Client: My target is beta-galactosidase, or possibly one domain of it: MAKMSAKEMSLRAIELYYEGKHDELETILDALRERAPKTHRRTVEHLDSLIHDNAMLDVIGEIELWGKAK

My starting antibody Fv is: VH: QVELVQSGAEVKKPGESLKISCKGSGYTNIFSRDGWVRQAPGKGLEWMGEINPDRNKIEYSPSFQGQVTISADKSISTAYLQWSSLKASDTAMYYCARTHGLRDAFEYWGQGTLVTVSS VL: DIALTQPASVSGSPGQSITISCTGTSSDVRGFGSLSWYQQHPGKAPKLMIYEVDERPSGVSNRFSGSKSGNTASLTISGLQAEDEADYYCSSYLSSRKIWVFGGGTKLTVL

Predicted complex (target, then binder):
């Protein structure tokens, strides 16, 4: 982490979210908050958007599955 | 729109147990945390601890570690603050407050639960 | 120890600008990336006014602004109104210790 740029840390955070490595994600976000607060905010806003979008895809998938089973 | 609704005011005697609740509705995510904040009469805000119910992670302020229990029941969207043996010094307003996932601020607050402990 | 130090009180007249300070006492509050401000009227729950030092939530008047310099964050209220009379708290999340801290609070009186 000390050798990564703020941009690299932000991209790594996105990767960790998709990998489901939530503890590592929190660790890198904590480091980013201390080192580059504005990049941290943008990263969190991006993650919040991705989390919301994934919740919508899950709902859509459940509706489609229910429709096919019927 | 997030809403936090707390259980009603309590009047207790020293030595009694108590469990107060904070029922939430609206948006959450896997990183949301519900915190408990104490305010003694005429005093400031004190963070007591928090829980992330999705990840089963609980953190306590060192000042409150071992003195209260924080828990949650995710199935009914409810967080709890519990004392096994109340003291007169526990007389305070208790707020629940939620941070939305990865953002570090208490964006939403319950209305408060007044706990009065007197003989 | 980690503390956020606020003045006990500040006052101003309607229409003036006032500033409330919040000073960190250790390196753990360096950067202030998680610094937030809360307004509390008597008998009411606190309300988030500023987050991440200088960001305003939706629905908060642009008369409220935040800034920082070194280990000191500031809440500025311009065009002071009677309804701004309240207690104000700063708070920060300290990720190294996984705790929140609140400042001692500042009573704003509008004269």
């Amino acid at each position: 982490m000390a050798k990564m740029s703020a941009k690299e840390m932000s991209l790594r955070a996105i990767e960790l979210y998709y990998e489901g490595k939530h503890d590592e994600l929190e660790t890198i976000l904590d480091a980013l908050r201390e080192r580059a607060p504005k990049t941290h905010r943008r990263t969190v806003e991006h993650l919040d958007s991705l989390i919301h979008d994934n919740a919508m895809l899950d709902v859509i998938g459940e509706i489609e599955l229910w429709g096919k089973a019927k | 729109q997030v809403e936090l609704v707390q259980s009603g005011a309590e009047v207790k005697k020293p030595g009694e147990s108590l469990k107060i609740s904070c029922k939430g509705s609206g948006y959450t995510n896997i990183f949301s945390r519900d915190g408990w904040v104490r305010q003694a009469p005429g005093k400031g805000l004190e963070w007591m601890g928090e829980i992330n119910p999705d990840r089963n992670k609980i953190e306590y302020s060192p000042s409150f570690q071992g003195q209260v229990t924080i828990s949650a029941d995710k199935s009914i969207s409810t967080a709890y603050l519990q004392w096994s043996s109340l003291k007169a010094s526990d007389t305070a307003m208790y707020y629940c407050a939620r941070t939305h996932g990865l953002r570090d601020a208490f964006e939403y607050w319950g209305q408060g639960t007044l706990v009065t402990v007197s003989s | 120890d980690i503390a956020l130090t606020q003045p006990a009180s500040v006052s101003g007249s309607p229409g003036q600008s006032i500033t409330i300070s919040c000073t960190g006492t250790s390196s753990d509050v360096r950067g202030f990336g998680s610094l937030s401000w809360y307004q509390q009227h008597p008998g009411k729950a606190p309300k988030l006014m500023i987050y991440e030092v200088d960001e305003r939530p939706s629905g908060v008047s642009n008369r409220f602004s935040g800034s920082k310099s070194g280990n000191t964050a500031s809440l500025t209220i311009s065009g002071l109104q009677a309804e701004d009379e309240a207690d104000y708290y700063c708070s920060s999340y300290l990720s190294s210790r996984k705790i929140w801290v609140f400042g001692g609070g500042t009573k704003l009186t509008v004269l």

Where do they meet?

Consultant: On a helical surface. The target offers a hydrophobic patch of L25, L29, V44, L47 and I51, bordered by H22, acidic D23, E26, D30 and D48, and basic R33 and R41. Numbering runs sequentially along each chain, not by an antibody scheme, and residues without a chain label are the target's. All structures and outcomes here are computed estimates that experiments would have to confirm.

Client: Heavy-chain L102 sits against L29, V44 and L47. What does L102I do?

Consultant: It scores below the starting design, which remains our reference, meaning the best so far. No reliable pose emerges, so I can only suggest that branching nearer the backbone fits this patch less well.

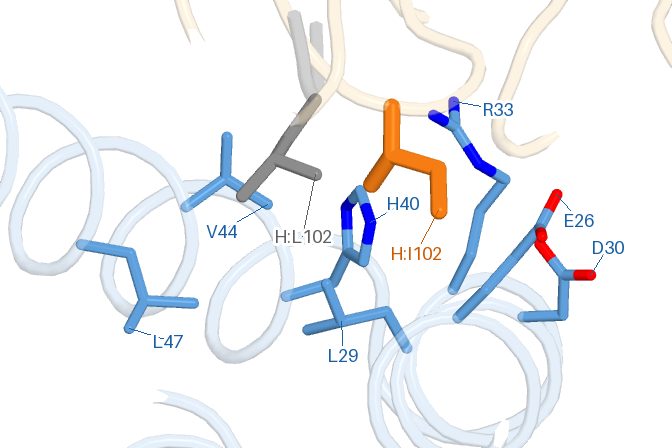
Heavy-chain L102I near L29, V44 and L47, with the old side chain gray, the new one orange and target residues blue. These views use one predicted model apiece and draw its polar contacts as dashes; the text counts only contacts that most of the models share.

Client: Heavy-chain D104 forms a salt bridge with R33. What about D104N?

Consultant: That scores about level with the reference and is not kept. Asparagine only grazes R33, and heavy-chain L102 loses V44. The salt bridge may contribute little overall.

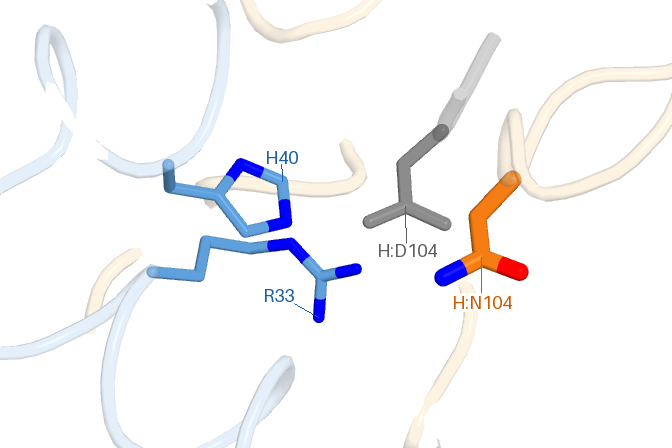
Heavy-chain D104N beside R33 and H40.

Client: Suppose heavy-chain D104Q is paired with heavy-chain F31I, where phenylalanine touches H22, L25, E26 and I51?

Consultant: The pair scores far below the reference, with no trustworthy pose. Losing the broad aromatic contact is a plausible cause, but the two effects cannot be separated.

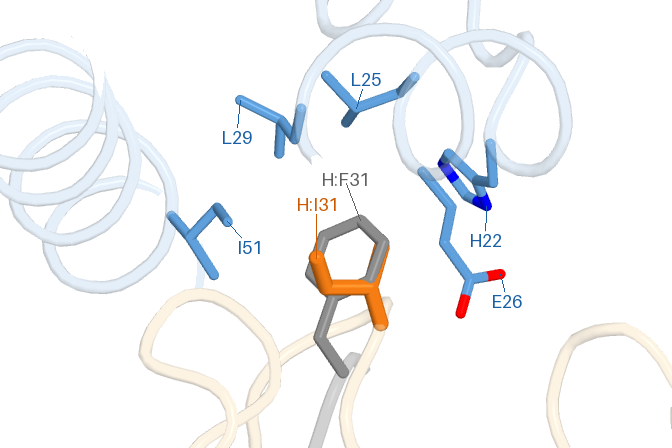
Heavy-chain F31I among H22, L25, E26 and I51.

Client: How about heavy-chain D104H, again replacing the partner of R33, with light-chain W100Y, where tryptophan has no lasting target contact?

Consultant: This design scores above the reference and replaces it. Histidine hydrogen-bonds to D30, while tyrosine makes no stable contact. Heavy-chain H100 also gains a hydrogen bond to D48, and heavy-chain R103 meets V44. Histidine may suit a spot near acidic D30 better than aspartate, though either mutation could be responsible.

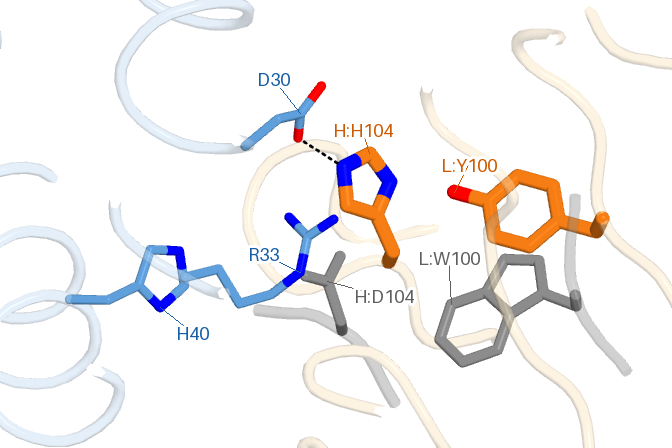
Heavy-chain D104H and light-chain W100Y, with D30, R33 and H40.

Client: Heavy-chain R55 touches H22 and bridges to D23 and E26, while light-chain R30 grazes E34. What happens with heavy-chain R55S and light-chain R30K?

Consultant: They score below the reference. Lysine still grazes E34, but serine loses contact. Heavy-chain K57 loses its D23 bridge and light-chain S34 its packing on R33, although heavy-chain H104 gains a hydrogen bond to R33. Losing the charge pairs probably costs most.

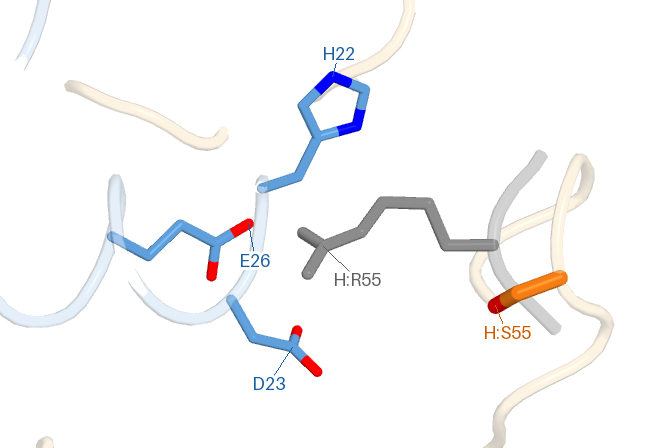
Heavy-chain R55S facing H22, D23 and E26.

Client: Light-chain G33 only brushes R33 and E34. How does G33N fare?

Consultant: It scores above the reference and is carried forward. Asparagine hydrogen-bonds to the backbone of R33 and rests against R33 and P37, while light-chain S34 eases away from R33. A modest polar side chain apparently uses space that glycine leaves empty.

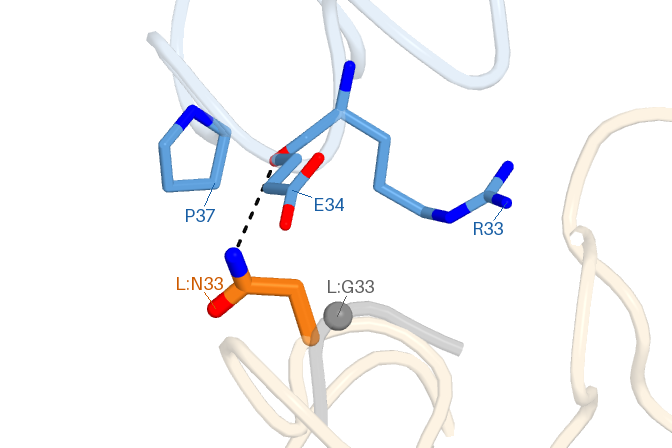
Light-chain G33N beside R33, E34 and P37.

Client: Light-chain S34 now skims R33, and light-chain E55 lies against R41 in a salt bridge. What about S34Q with E55W?

Consultant: Together they score far below the reference. Glutamine packs against R33 and tryptophan against R41 and E45, but the bridge is gone. Heavy-chain R33, H100 and L102 also lose their contacts with E26, D48 and V44, respectively. The added bulk may shift the whole interface.

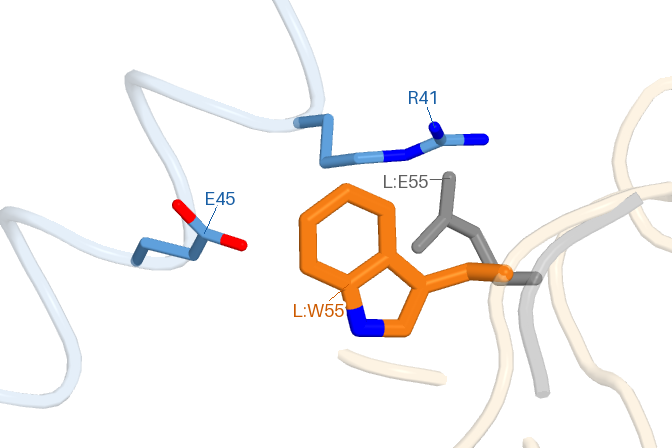
Light-chain E55W with R41 and E45.

Client: Heavy-chain I30 rests on H22, and heavy-chain H104 now only brushes D30 and R33. What do I30P and H104D give?

Consultant: A design that scores below the reference. Proline moves to I51, and aspartate bridges to R33. Heavy-chain N29 and L102 gain hydrogen bonds to D48 as heavy-chain H100 loses its own, E26 switches from heavy-chain R33 to heavy-chain K57, and heavy-chain R103 leaves V44. So much rearrangement obscures the cause.

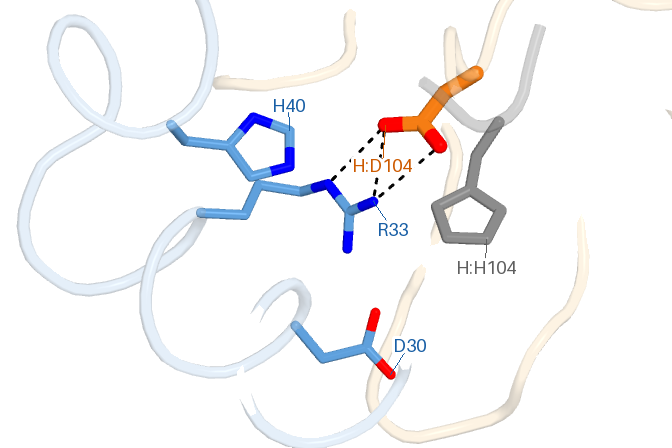
Heavy-chain H104D near D30, R33 and H40.

Client: Light-chain E52 holds R41 through a salt bridge and a backbone hydrogen bond. What if E52H accompanies light-chain S34G, at the edge of R33?

Consultant: That scores below the reference. Glycine still skims R33, while histidine merely brushes H40. Light-chain E55 comes close to like-charged E45, and heavy-chain H100 and R103 lose D48 and V44, respectively. I suspect the lost hold on R41.

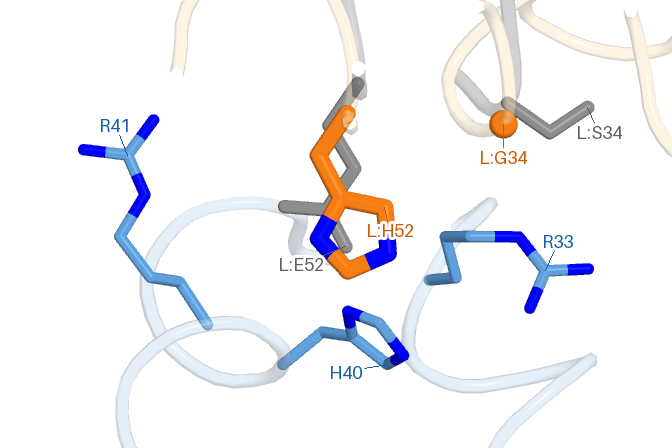
Light-chain E52H and S34G, with R33, H40 and R41.

Client: And light-chain E52Q, at that same R41 contact, with heavy-chain I30K, where isoleucine touches H22?

Consultant: This one scores far below the reference. Lysine keeps the H22 contact, and light-chain S34 settles against R33. Glutamine retains the backbone hydrogen bond but not the salt bridge, suggesting that the charge matters, though lysine may share the blame.

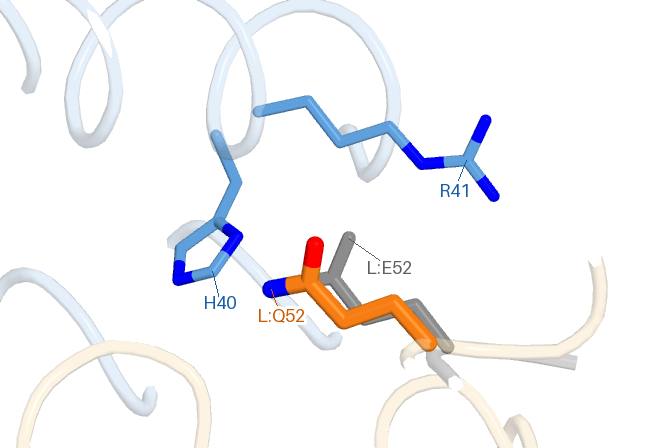
Light-chain E52Q beside H40 and R41.

Client: Heavy-chain H100 hydrogen-bonds to D48. How does H100R do alongside light-chain S34Q, where serine hardly reaches R33?

Consultant: The combination scores far below the reference. Arginine finds no stable target partner, and glutamine again presses on R33. Both designs with light-chain S34Q fare badly, hinting at crowding, but neither isolates it.

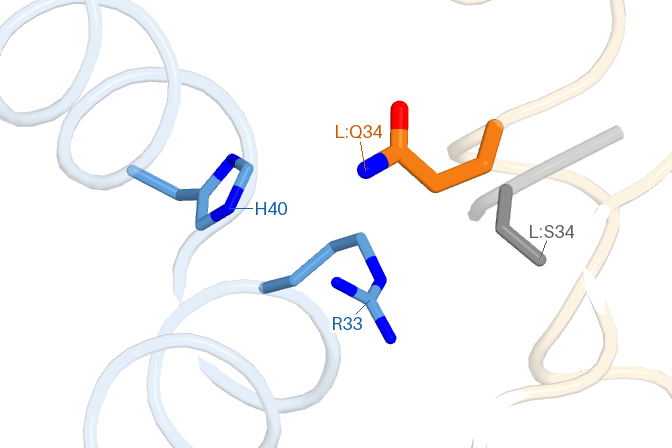
Light-chain S34Q near R33 and H40.

Client: Heavy-chain R103 touches V44 and bridges to D48. What about R103N plus heavy-chain R55T, at the contact with H22, D23 and E26?

Consultant: It scores far below the reference. Neither new residue keeps a target contact, and heavy-chain K57 loses D23. Heavy-chain H104 gains a hydrogen bond to R33, which probably cannot offset losing salt bridges on both sides of the hydrophobic patch.

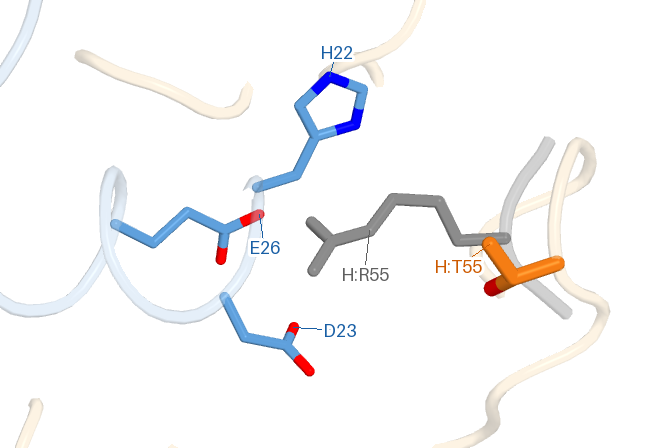
Heavy-chain R55T facing H22, D23 and E26.

Client: What does heavy-chain H104D do alone, given histidine's faint contact with D30 and R33?

Consultant: Alone it scores below the reference, despite restoring the R33 salt bridge. Histidine is therefore preferred in this background. Perhaps nearby D30, or the cost of stripping water from a carboxylate, outweighs the bridge.

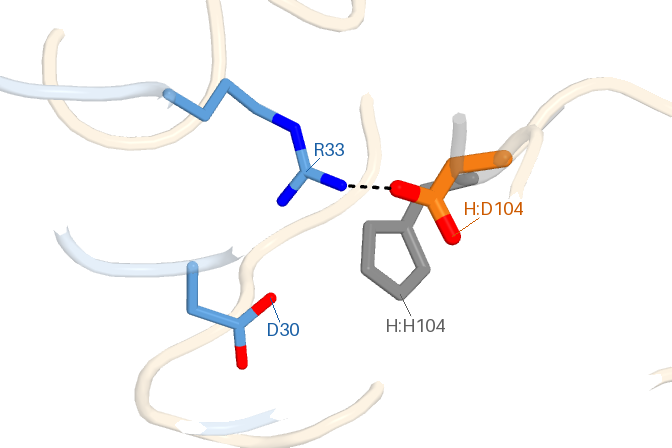
Heavy-chain H104D with D30 and R33.

Client: Suppose heavy-chain H100V replaces the hydrogen-bond partner of D48, and light-chain F32M changes a residue with no lasting target contact?

Consultant: The result scores above the reference, so both mutations are kept. Neither new residue steadily touches the target. Heavy-chain L102 trades V44 for I51, heavy-chain R33 loses its E26 bridge, and light-chain E55 approaches E45. The loops may settle differently, but these contacts do not clearly explain the gain.

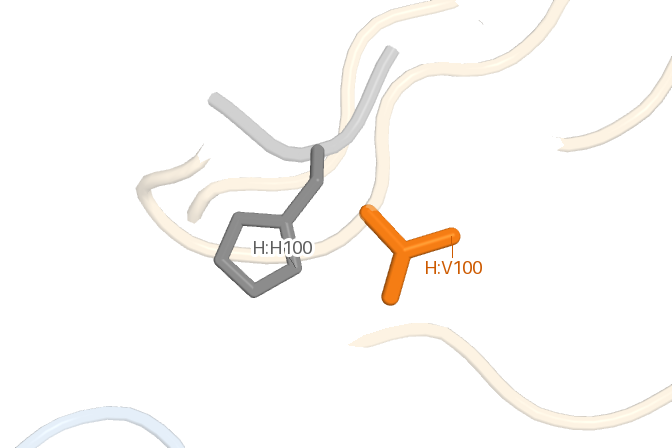
Heavy-chain H100V, with the old binder laid onto the new pose and no target residue close enough to draw.

Client: Heavy-chain F31 now touches Y17, H22, L25 and I51, while light-chain N33 contacts P37 and R33, including its backbone. What about heavy-chain F31Y with light-chain N33R?

Consultant: They score below the reference. Tyrosine keeps the ring's contacts and hydrogen-bonds to H22, while arginine lies along R33, E34 and P37 without the backbone hydrogen bond. Heavy-chain R33 regains E26 and light-chain S34 meets R33, but heavy-chain L102 loses I51. The losses may outweigh the additions.

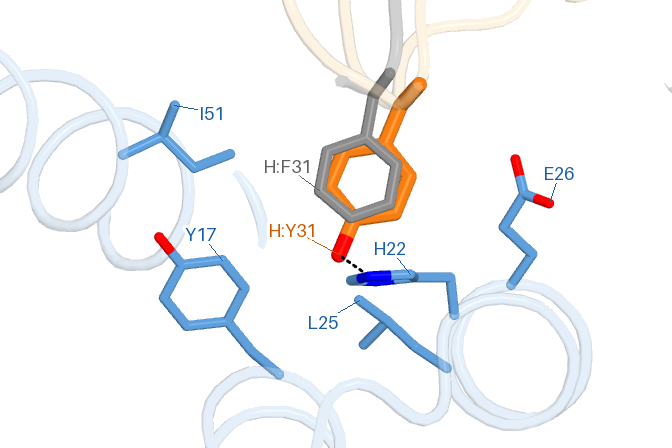
Heavy-chain F31Y among Y17, H22, L25 and I51.

Client: Light-chain S34 still just skims R33. How does S34L fare by itself?

Consultant: It scores far below the reference, although leucine packs against R33. As with glutamine, a larger residue makes more contact in a poorer design, so space here is probably tight.

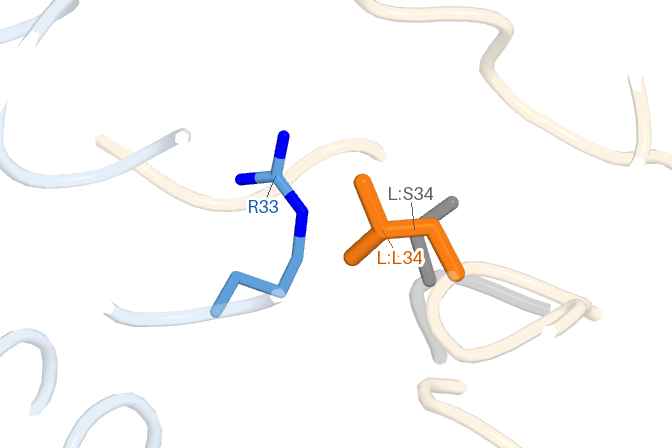
Light-chain S34L beside R33.

Client: Light-chain S95 rests on D30. What if S95Q joins heavy-chain F31L, replacing the ring against Y17, H22, L25 and I51?

Consultant: That design scores far below the reference. Glutamine still touches D30 and heavy-chain L102 regains V44, but heavy-chain L31 keeps only H22. Lost aromatic packing is a likely contributor, though glutamine may hurt too.

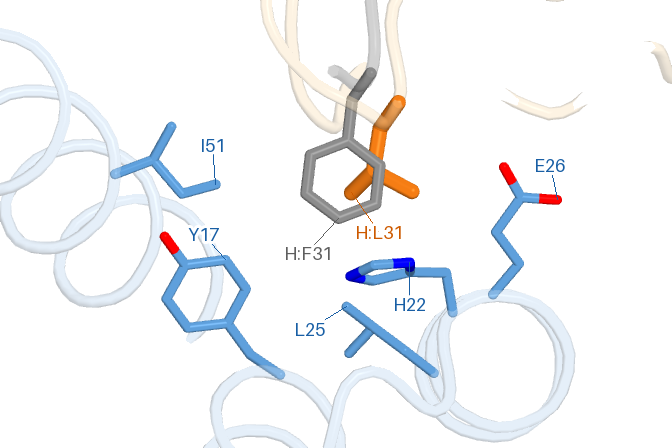
Heavy-chain F31L among Y17, H22, L25 and I51.

Client: And light-chain S95Y alone, at that D30 contact?

Consultant: It scores far below the reference. Tyrosine reaches both D30 and E34, but a bulky ring may suit this acidic edge less well than a small polar group.

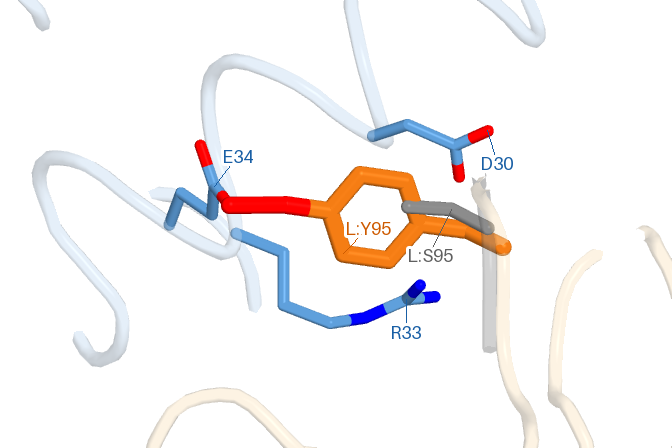
Light-chain S95Y near D30, R33 and E34.

Client: Which design is best overall?

Consultant: The one carrying heavy-chain H100V and D104H with light-chain F32M, G33N and W100Y. It scores far above the start, with moderate confidence in its predicted interface. Its sequence is: VH: QVELVQSGAEVKKPGESLKISCKGSGYTNIFSRDGWVRQAPGKGLEWMGEINPDRNKIEYSPSFQGQVTISADKSISTAYLQWSSLKASDTAMYYCARTVGLRHAFEYWGQGTLVTVSS VL: DIALTQPASVSGSPGQSITISCTGTSSDVRGMNSLSWYQQHPGKAPKLMIYEVDERPSGVSNRFSGSKSGNTASLTISGLQAEDEADYYCSSYLSSRKIYVFGGGTKLTVL

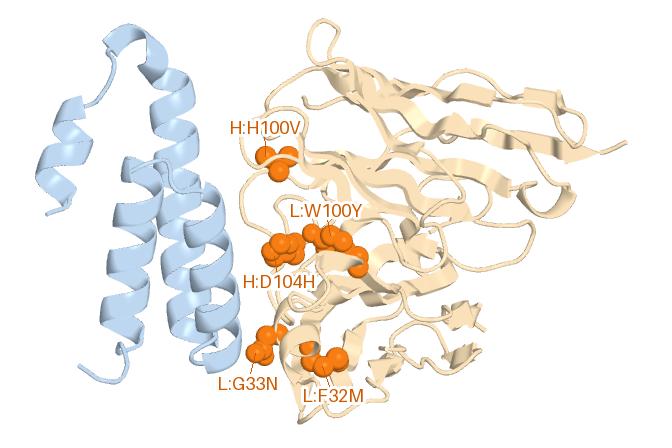
The final complex, with the target pale blue, the binder pale orange and side chains that differ from the start as orange spheres.

Client: So what does this target want from a binder?

Consultant: The predictions favor a hydrophobic center, with phenylalanine at heavy-chain 31 against Y17, H22, L25 and I51, and leucine at heavy-chain 102 against L25, L29, L47 and I51. Around it they favor complementary charges: heavy-chain R55 facing D23 and E26, heavy-chain R103 facing D48, and light-chain E52 and E55 facing R41. Support for the phenylalanine and these charges comes from paired mutations, so it is less certain.

Near R33, single mutations favor asparagine over glycine at light-chain 33, reaching the target's backbone, and histidine over aspartate at heavy-chain 104. The predictions argue against isoleucine at heavy-chain 102, removing those complementary charges, and replacing the small serines at light-chain 34 and 95 with bulky residues, even when that adds contact.